Side-chain edits in a minibinder for a DinB family protein

The target is a DinB family protein from a Chloroflexota bacterium. Its binding site is largely helical and lies mostly near the N-terminus, with contributions from residues much later in the chain.

Target sequence: MGLKRKITEFVAGLFLERPTQDKSYAELAQQLEEAGQSIEARLSERKYTEFNHRVLTHIIGIECWGQSRLRVFLGDPFVQDEYNGYRPARDVPWDELVGQFASTRSETISLARGLNSASVAPDKTVLHNQLGSLSARAWLRYLQTHASREIMQVR

The starting binder has 86 residues and three helices: DFFFYLLDEFARTDPELRRLKRRFRRRLRRYERAEERFEEVAAEDPDEDSEEYQEAERRLEREEEKALRLAEYAAFVLARRAERQQ

Modelled complex:
């Protein structure tokens, strides 16, 4: 219960819940698509480095892990796990990894549309290992902003 | 931690957030000392009705509130900076 947890809950509310309260799942899906296109454009201009590879596998790992949490809103059982188990292997070639990001983001967008079709209740939450229980809208914003921030490390 | 990561990143180029980062770290140390004091008092005299116990508890609650409010203010400043950089 300490101070750190209270700060974490406040920050999640301010950065993730409040900015998405008045947005539909369809709007958030559109934002994911636009952010994904920007990320793909940046990736197309960059070459393999060991560092770039590590950044991109981290992004994909987080997003795939986030997809499993989004599926809980749609009826899947919750599994207490973490993103590292979803991270692509170190020997996946760079060109293939770039394609994996595109397909990963496409699946995230499909899940966002599925949340829209299912009319998932705005007060339903699923646990984030670091940020606490998040609404589905907050999860979508988390995945978008995480990838968009991390991709700036790719040089 | 996410909050500290963002605060550190923006503080590199934003003087207001740099000052808030320093203020928050000082406030956090005060909170930590109040927590240690309360734990010492509770271990030595677990009587929740005693003056010493209640005073230590009130001080811890006050320091927690101050630290939380400063973190909240810093988070609001961070949010506004992020919106302007669109």
């Amino acid at each position: 219960m300490g101070l750190k947890r209270k700060i974490t809950e406040f920050v999640a509310g301010l950065f993730l819940e409040r900015p998405t309260q008045d947005k539909s799942y369809a709007e958030l899906a559109q934002q994911l698509e636009e952010a994904g296109q920007s990320i793909e454009a940046r990736l197309s201009e960059r070459k393999y480095t060991e560092f770039n590879h590590r950044v991109l596998t981290h992004i994909i790992g987080i997003e795939c892990w986030g997809q499993s949490r989004l599926r809980v809103f749609l009826g899947d059982p919750f599994v207490q796990d973490e993103y590292n188990g979803y991270r692509p292997a170190r020997d996946v070639p760079w060109d293939e990894l770039v394609g994996q990001f595109a397909s990963t983001r496409s699946e995230t967008i499909s899940l966002a549309r599925g949340l829209n079709s299912a009319s998932v209740a705005p007060d339903k939450t699923v646990l984030h290992n670091q940020l606490g229980s998040l609404s589905a809208r907050a999860w979508l914003r988390y995945l978008q902003t995480h990838a968009s921030r991390e991709i700036m490390q790719v040089r | 931690d996410f909050f500290f990561y963002l605060l550190d990143e923006f503080a590199r180029t934003d003087p207001e957030l740099r000052r808030l980062k320093r203020r928050f770290r000082r406030r956090l140390r005060r909170y930590e000392r109040a927590e240690e004091r309360f734990e010492e008092v509770a271990a030595e005299d677990p009587d929740e009705d005693s003056e010493e116990y209640q005073e230590a508890e009130r001080r811890l609650e006050r320091e927690e509130e101050k630290a939380l409010r400063l973190a909240e203010y810093a988070a609001f400043v961070l949010a506004r900076r992020a919106e302007r950089q669109q």

Its first and third helices make most of the contacts, lying against a hydrophobic stretch formed by the target's L3, I7, F10, V11, L14 and F15. All structures and binding effects described here are inferred by computation, not observed in experiments. Each design is made from, and compared with, the best one so far, called the parent. Edits always refer to binder residues.

The first design, E64V+A75W, alters the third helix, where E64 forms a salt bridge with the target's K6 and A75 rests on the target's F10. Predicted binding is reduced, and the parent is kept. The variant has no reliably modelled binding position, so its contacts cannot be read. Tryptophan may be too large for the space alanine occupies, but the charge pair is removed at the same time.

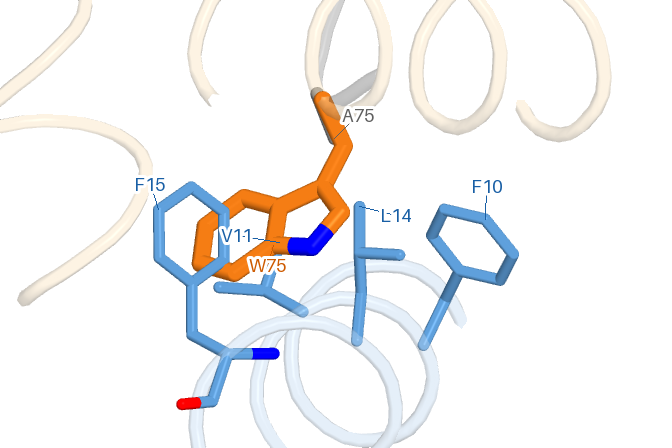
A75W is shown with the variant laid onto the parent's pose, the old side chain in gray, the new one in orange and target residues F10, V11, L14 and F15 in blue. Throughout, dashed lines are the polar contacts of just the one model drawn; the discussion ignores those that don't recur across predictions.

E72K reverses the charge of a residue lying against the target's F10. The design is predicted to bind better and becomes the parent. Lysine keeps that contact, while the binder's L68 gains the target's L3 and the binder's D1 leaves the target's K4. A positive charge may be more welcome near the aromatic ring and the target's many basic residues notwithstanding, but the contacts do not establish a cause.

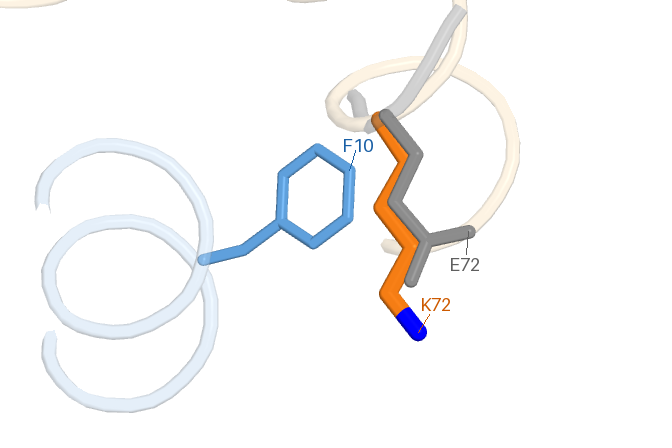
E72K is shown with target F10.

In F76R+A79F, the original phenylalanine only grazes the target's L14, while the alanine meets the target's L14 and F15. Predicted affinity is higher, and both edits are carried forward. R76 now lies against the target's F10, and F79 extends the alanine's contacts to the target's P19. Arginine can lay its long side chain along an aromatic ring, and phenylalanine covers more hydrophobic surface, so either may contribute.

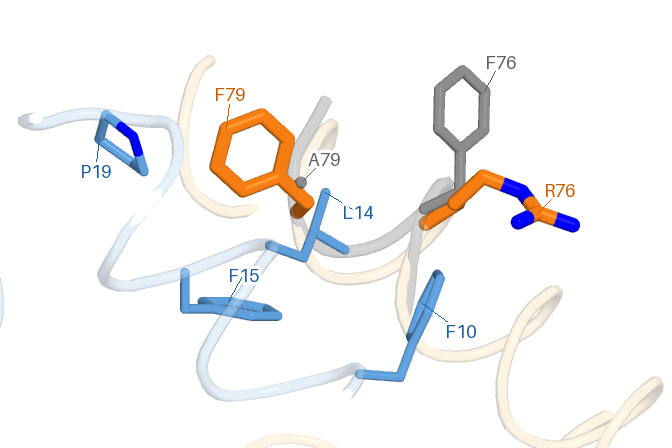
A79F and F76R are shown with target F10, L14, F15 and P19.

L78M+A82E edits the end of the same helix, where L78 brushes the target's F15 and A82 has no lasting target contact. The pair is predicted to be helpful and joins the parent. M78 remains marginal, whereas E82 packs against the target's F15 and forms a salt bridge with its R149. In the first helix, Y5 gains a hydrogen bond to the target's E150, and F2 settles on the target's L131 while leaving R149. The new polar contacts offer a plausible explanation, though neither edit is tested alone.

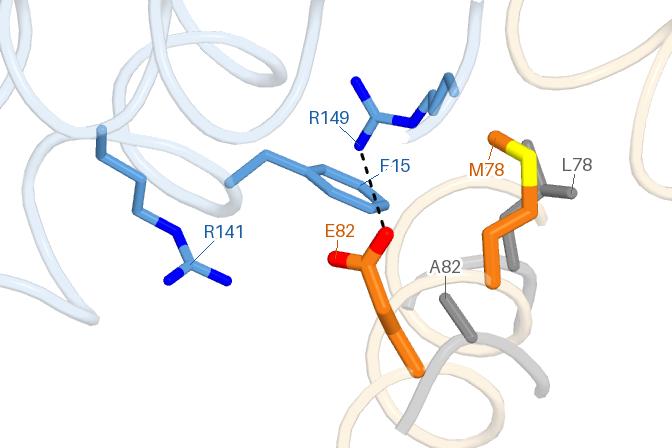
A82E and L78M are shown with target F15, R141 and R149.

R76Y puts an aromatic ring in place of the arginine lying on the target's F10. The edit is predicted to be harmful and is dropped. Tyrosine makes only glancing contact with the target's L14, much as the original phenylalanine did, and the binder's F79 loses the target's P19. This suggests that flexible arginine reaches F10 in a way that neither ring does.

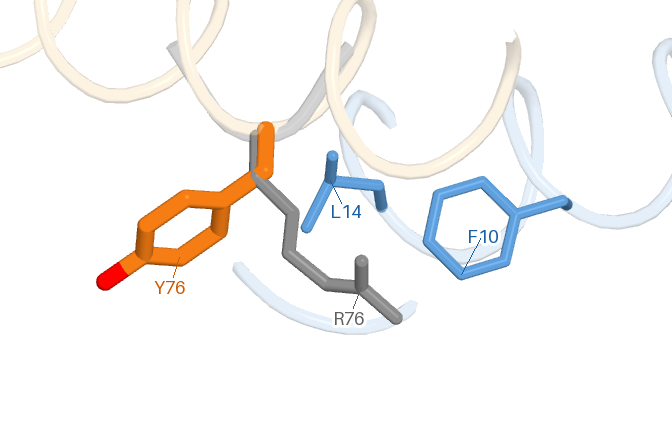
R76Y is shown with target F10 and L14.

F2M+E39Y changes F2, which sits against the target's V11 and L131, and E39, a second-helix residue with no persistent target contact. Predicted binding is essentially unchanged, so the parent stays. Methionine keeps both partners and adds the target's F15, Y39 stays off the interface, and the binder's Y5 loses its hydrogen bond. A flexible hydrophobic chain appears able to stand in for the ring.

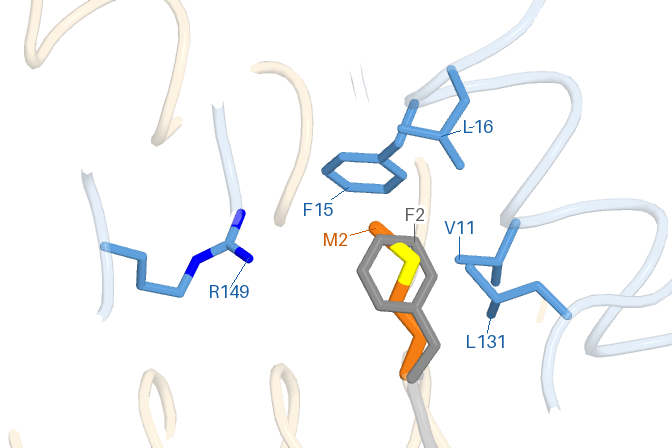
F2M is shown with target V11, F15, L16, L131 and R149.

F2Q+Y31D again replaces the ring that meets the target's V11 and L131, along with a second-helix tyrosine touching the target's L3. Predicted affinity is much lower, and the design is set aside. Q2 only skims the target's V11 and R149, D31 still touches L3, and the polar links from the binder's Y5 and E82 are lost. Both edits put polar groups against hydrophobic surface, a likely cost that cannot be divided between them.

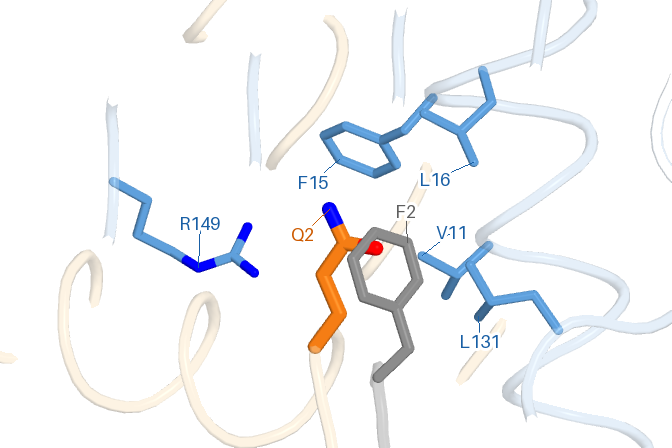
F2Q is shown with target V11, F15, L16, L131 and R149.

F2L+F79A shrinks two phenylalanines, the first in contact with the target's V11 and L131, the second with its L14, F15 and P19. The combination is predicted to be harmless, without displacing the parent. Leucine retains both partners, and alanine keeps L14 and F15 but not P19. The binder's Y5 hydrogen bond and E82 salt bridge also disappear, suggesting that neither these links nor the reach to P19 is indispensable.

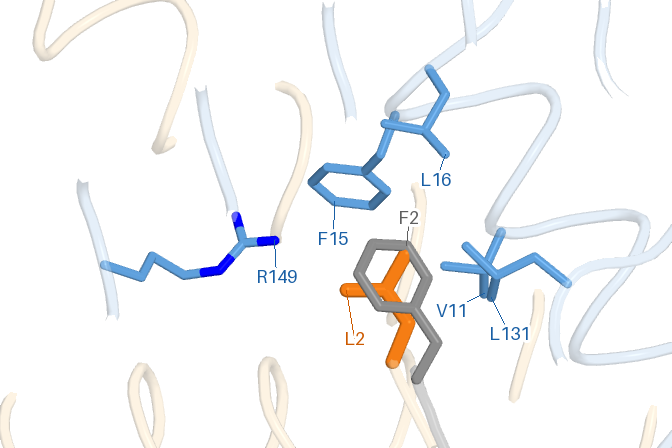
F2L is shown with target V11, F15, L16, L131 and R149.

L60A shortens a third-helix residue that has no regular contact with the target. The design is predicted to bind about as well as the parent, which is retained. Alanine likewise stays clear of the target and suits a helix, which probably explains the tolerance.

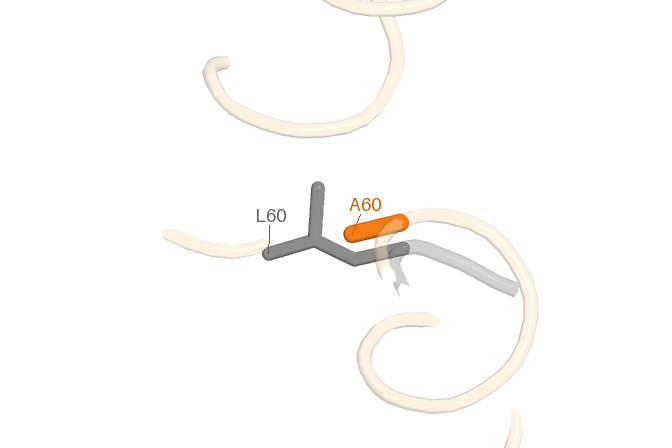
L60A is shown, with no target residue near enough to be drawn.

A71V+A75V enlarges two alanines a helical turn apart, which face the target's I7 and F10 respectively. Predicted binding is greatly reduced, and neither edit is kept. No dependable arrangement of the complex emerges. The branched valines may hold the helix away from the target, and valine also favors helices less than alanine does.

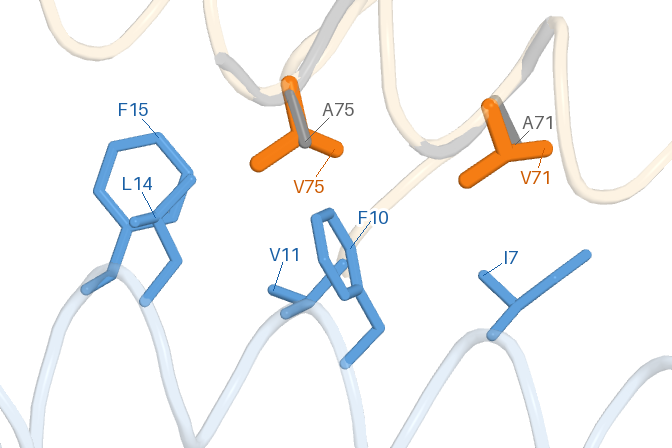
A75V and A71V are shown with target I7, F10, V11, L14 and F15.

F3Y+K72E adds a hydroxyl to the ring touching the target's I7 and V11, and restores the original glutamate at the position beside the target's F10. Predicted affinity is about the same, and the parent stands. Both residues keep their partners, and the binder's D1 gains a salt bridge with the target's K4. The earlier advantage of lysine may be offset here, or may depend on its neighbours, which have since changed.

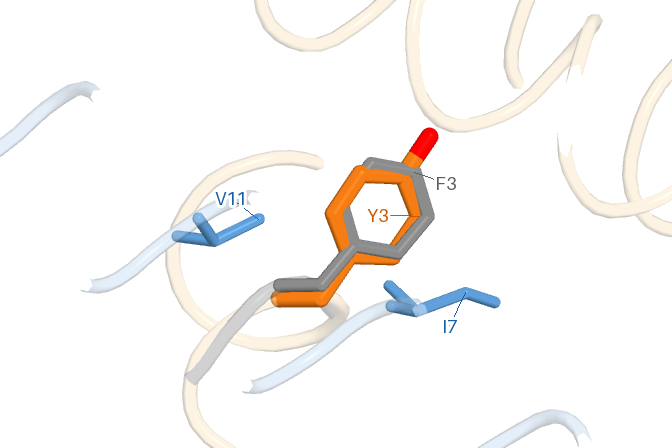
F3Y is shown with target I7 and V11.

L68F replaces a leucine that spans the target's L3, K6 and I7. The edit is predicted to be harmless but brings no gain and is not adopted. Phenylalanine keeps K6 and I7 and trades L3 for the target's F10, apparently exchanging one hydrophobic contact for a comparable one.

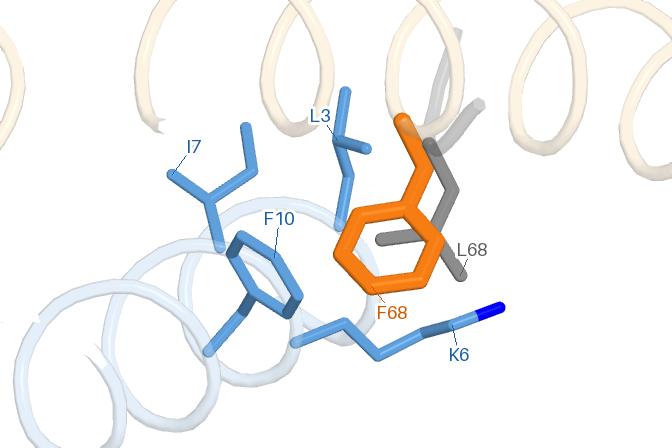
L68F is shown with target L3, K6, I7 and F10.

E64Y+M78F changes E64, which touches the target's L3 and pairs with its K6, and M78, which lies at the fringe of the target's F15. The design is predicted to bind much worse and is discarded. Y64 keeps L3 without the salt bridge, while F78 moves onto F15 and the binder's E82 loses its contact there. Crowding by either ring, or the missing charge pair, could be responsible.

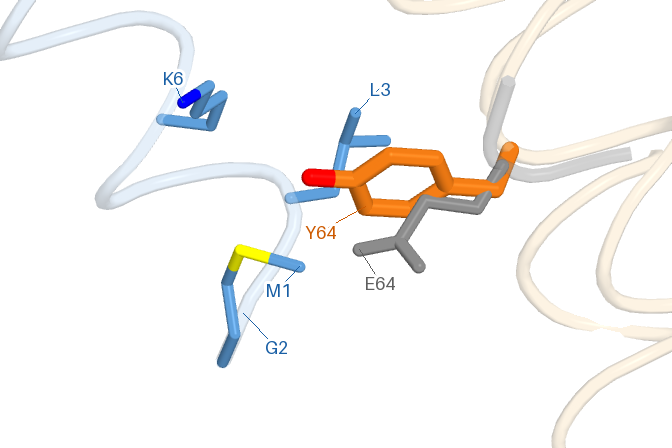
E64Y is shown with target M1, G2, L3 and K6.

E64T alone replaces the same glutamate, the partner of the target's L3 and K6. Predicted binding is effectively unchanged, leaving the parent in place. Threonine still touches L3 but forms no salt bridge. Loss of that bridge is therefore unlikely to explain the earlier designs with valine or tyrosine here; the particular replacement or its companion edit is a more probable cause.

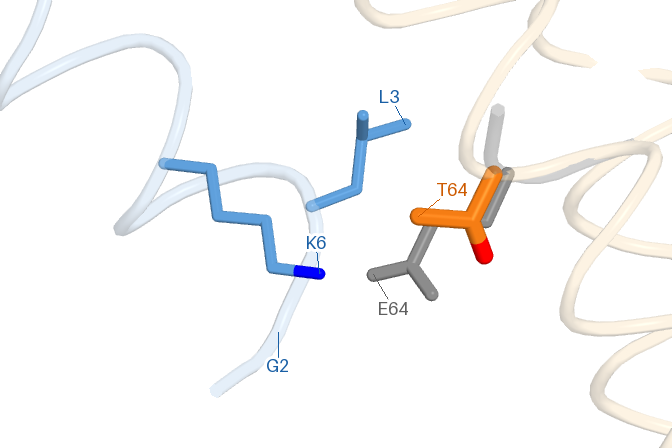
E64T is shown with target G2, L3 and K6.

L6W+A75V enlarges the first-helix leucine that meets the target's F15 and R149, and the alanine facing the target's F10. The pair is predicted to be very harmful and is not retained. W6 keeps only F15, and V75 touches both F10 and the target's V11. The binder's F3, Y5 and F79 lose the target's V11, E150 and P19 respectively. Such scattered losses suggest that added bulk disturbs the seating of both helices, although either edit could cause this.

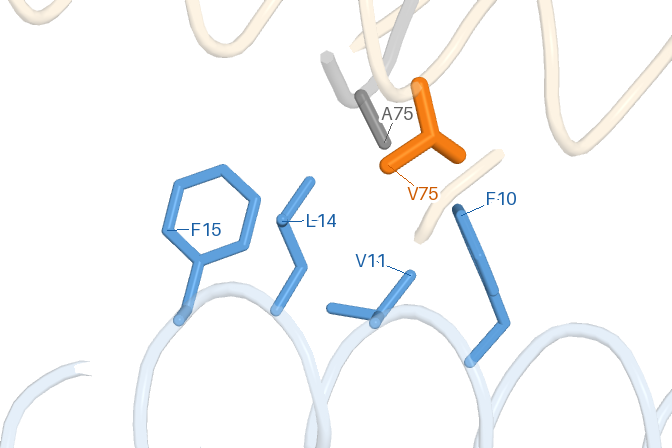
A75V is shown with target F10, V11, L14 and F15.

F2L+Y5K edits the ring against the target's V11 and L131 and the tyrosine that hydrogen-bonds to the target's E150. Predicted affinity is little changed, and the parent remains. Leucine holds only V11 this time, while lysine forms a salt bridge with E150. One polar partner for that glutamate seems to serve about as well as the other.

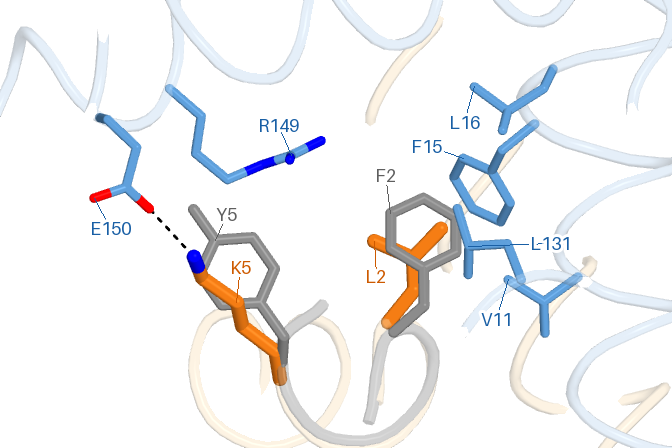
F2L and Y5K are shown with target V11, F15, L16, L131, R149 and E150.

L6A trims the leucine lying against the target's F15 and R149. The design is predicted to bind worse, so the edit is rejected. Alanine makes no sustained target contact, the binder's F2 shifts from the target's L131 to R149, and the binder's Y5 loses its hydrogen bond. Leucine probably fills a space that alanine leaves empty, helping to position the first helix.

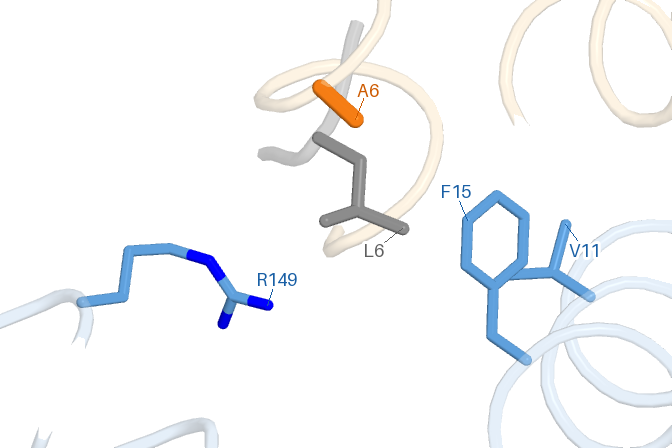
L6A is shown with target V11, F15 and R149.

The best design overall carries E72K+F76R+L78M+A79F+A82E. It is predicted to bind much better than the starting binder, and its interface is modelled with confidence.

Final sequence: DFFFYLLDEFARTDPELRRLKRRFRRRLRRYERAEERFEEVAAEDPDEDSEEYQEAERRLEREEEKALRLAKYAARVMFRREERQQ

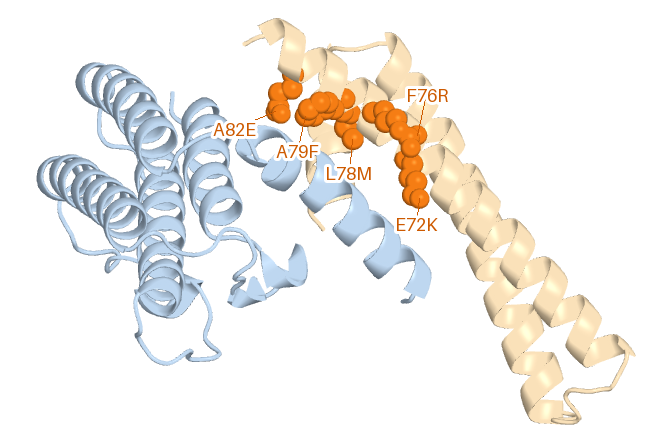
The final complex is shown with the target in pale blue, the binder in pale orange and the side chains that differ from the start as orange spheres.

For this target, the predictions favor close hydrophobic packing along its N-terminal helix. On the binder, they favor leucine at position 6 against the target's F15, and a sizeable nonpolar residue at position 2, whether phenylalanine, methionine or leucine, against the target's V11. Position 3 accepts either aromatic residue tried, and position 68 accepts leucine or phenylalanine, both beside the target's I7. Around the target's F10, arginine is preferred to an aromatic ring at binder position 76, with weaker support for lysine at 72. The binder's F79 and E82 each arrive in a helpful pair, but the extra reach of F79 and the salt bridges at 64 and 82 appear individually dispensable. Position 5 can meet the target's E150 with tyrosine or lysine.

The predictions argue against shrinking binder position 6 to alanine. They also favor keeping alanine at 71 and 75, since every design that enlarges either is predicted to bind worse, although always with a second edit present. With the same caveat about paired edits, polar replacements at 2 and 31, tryptophan at 6, and aromatic rings at 64 and 78 are best avoided.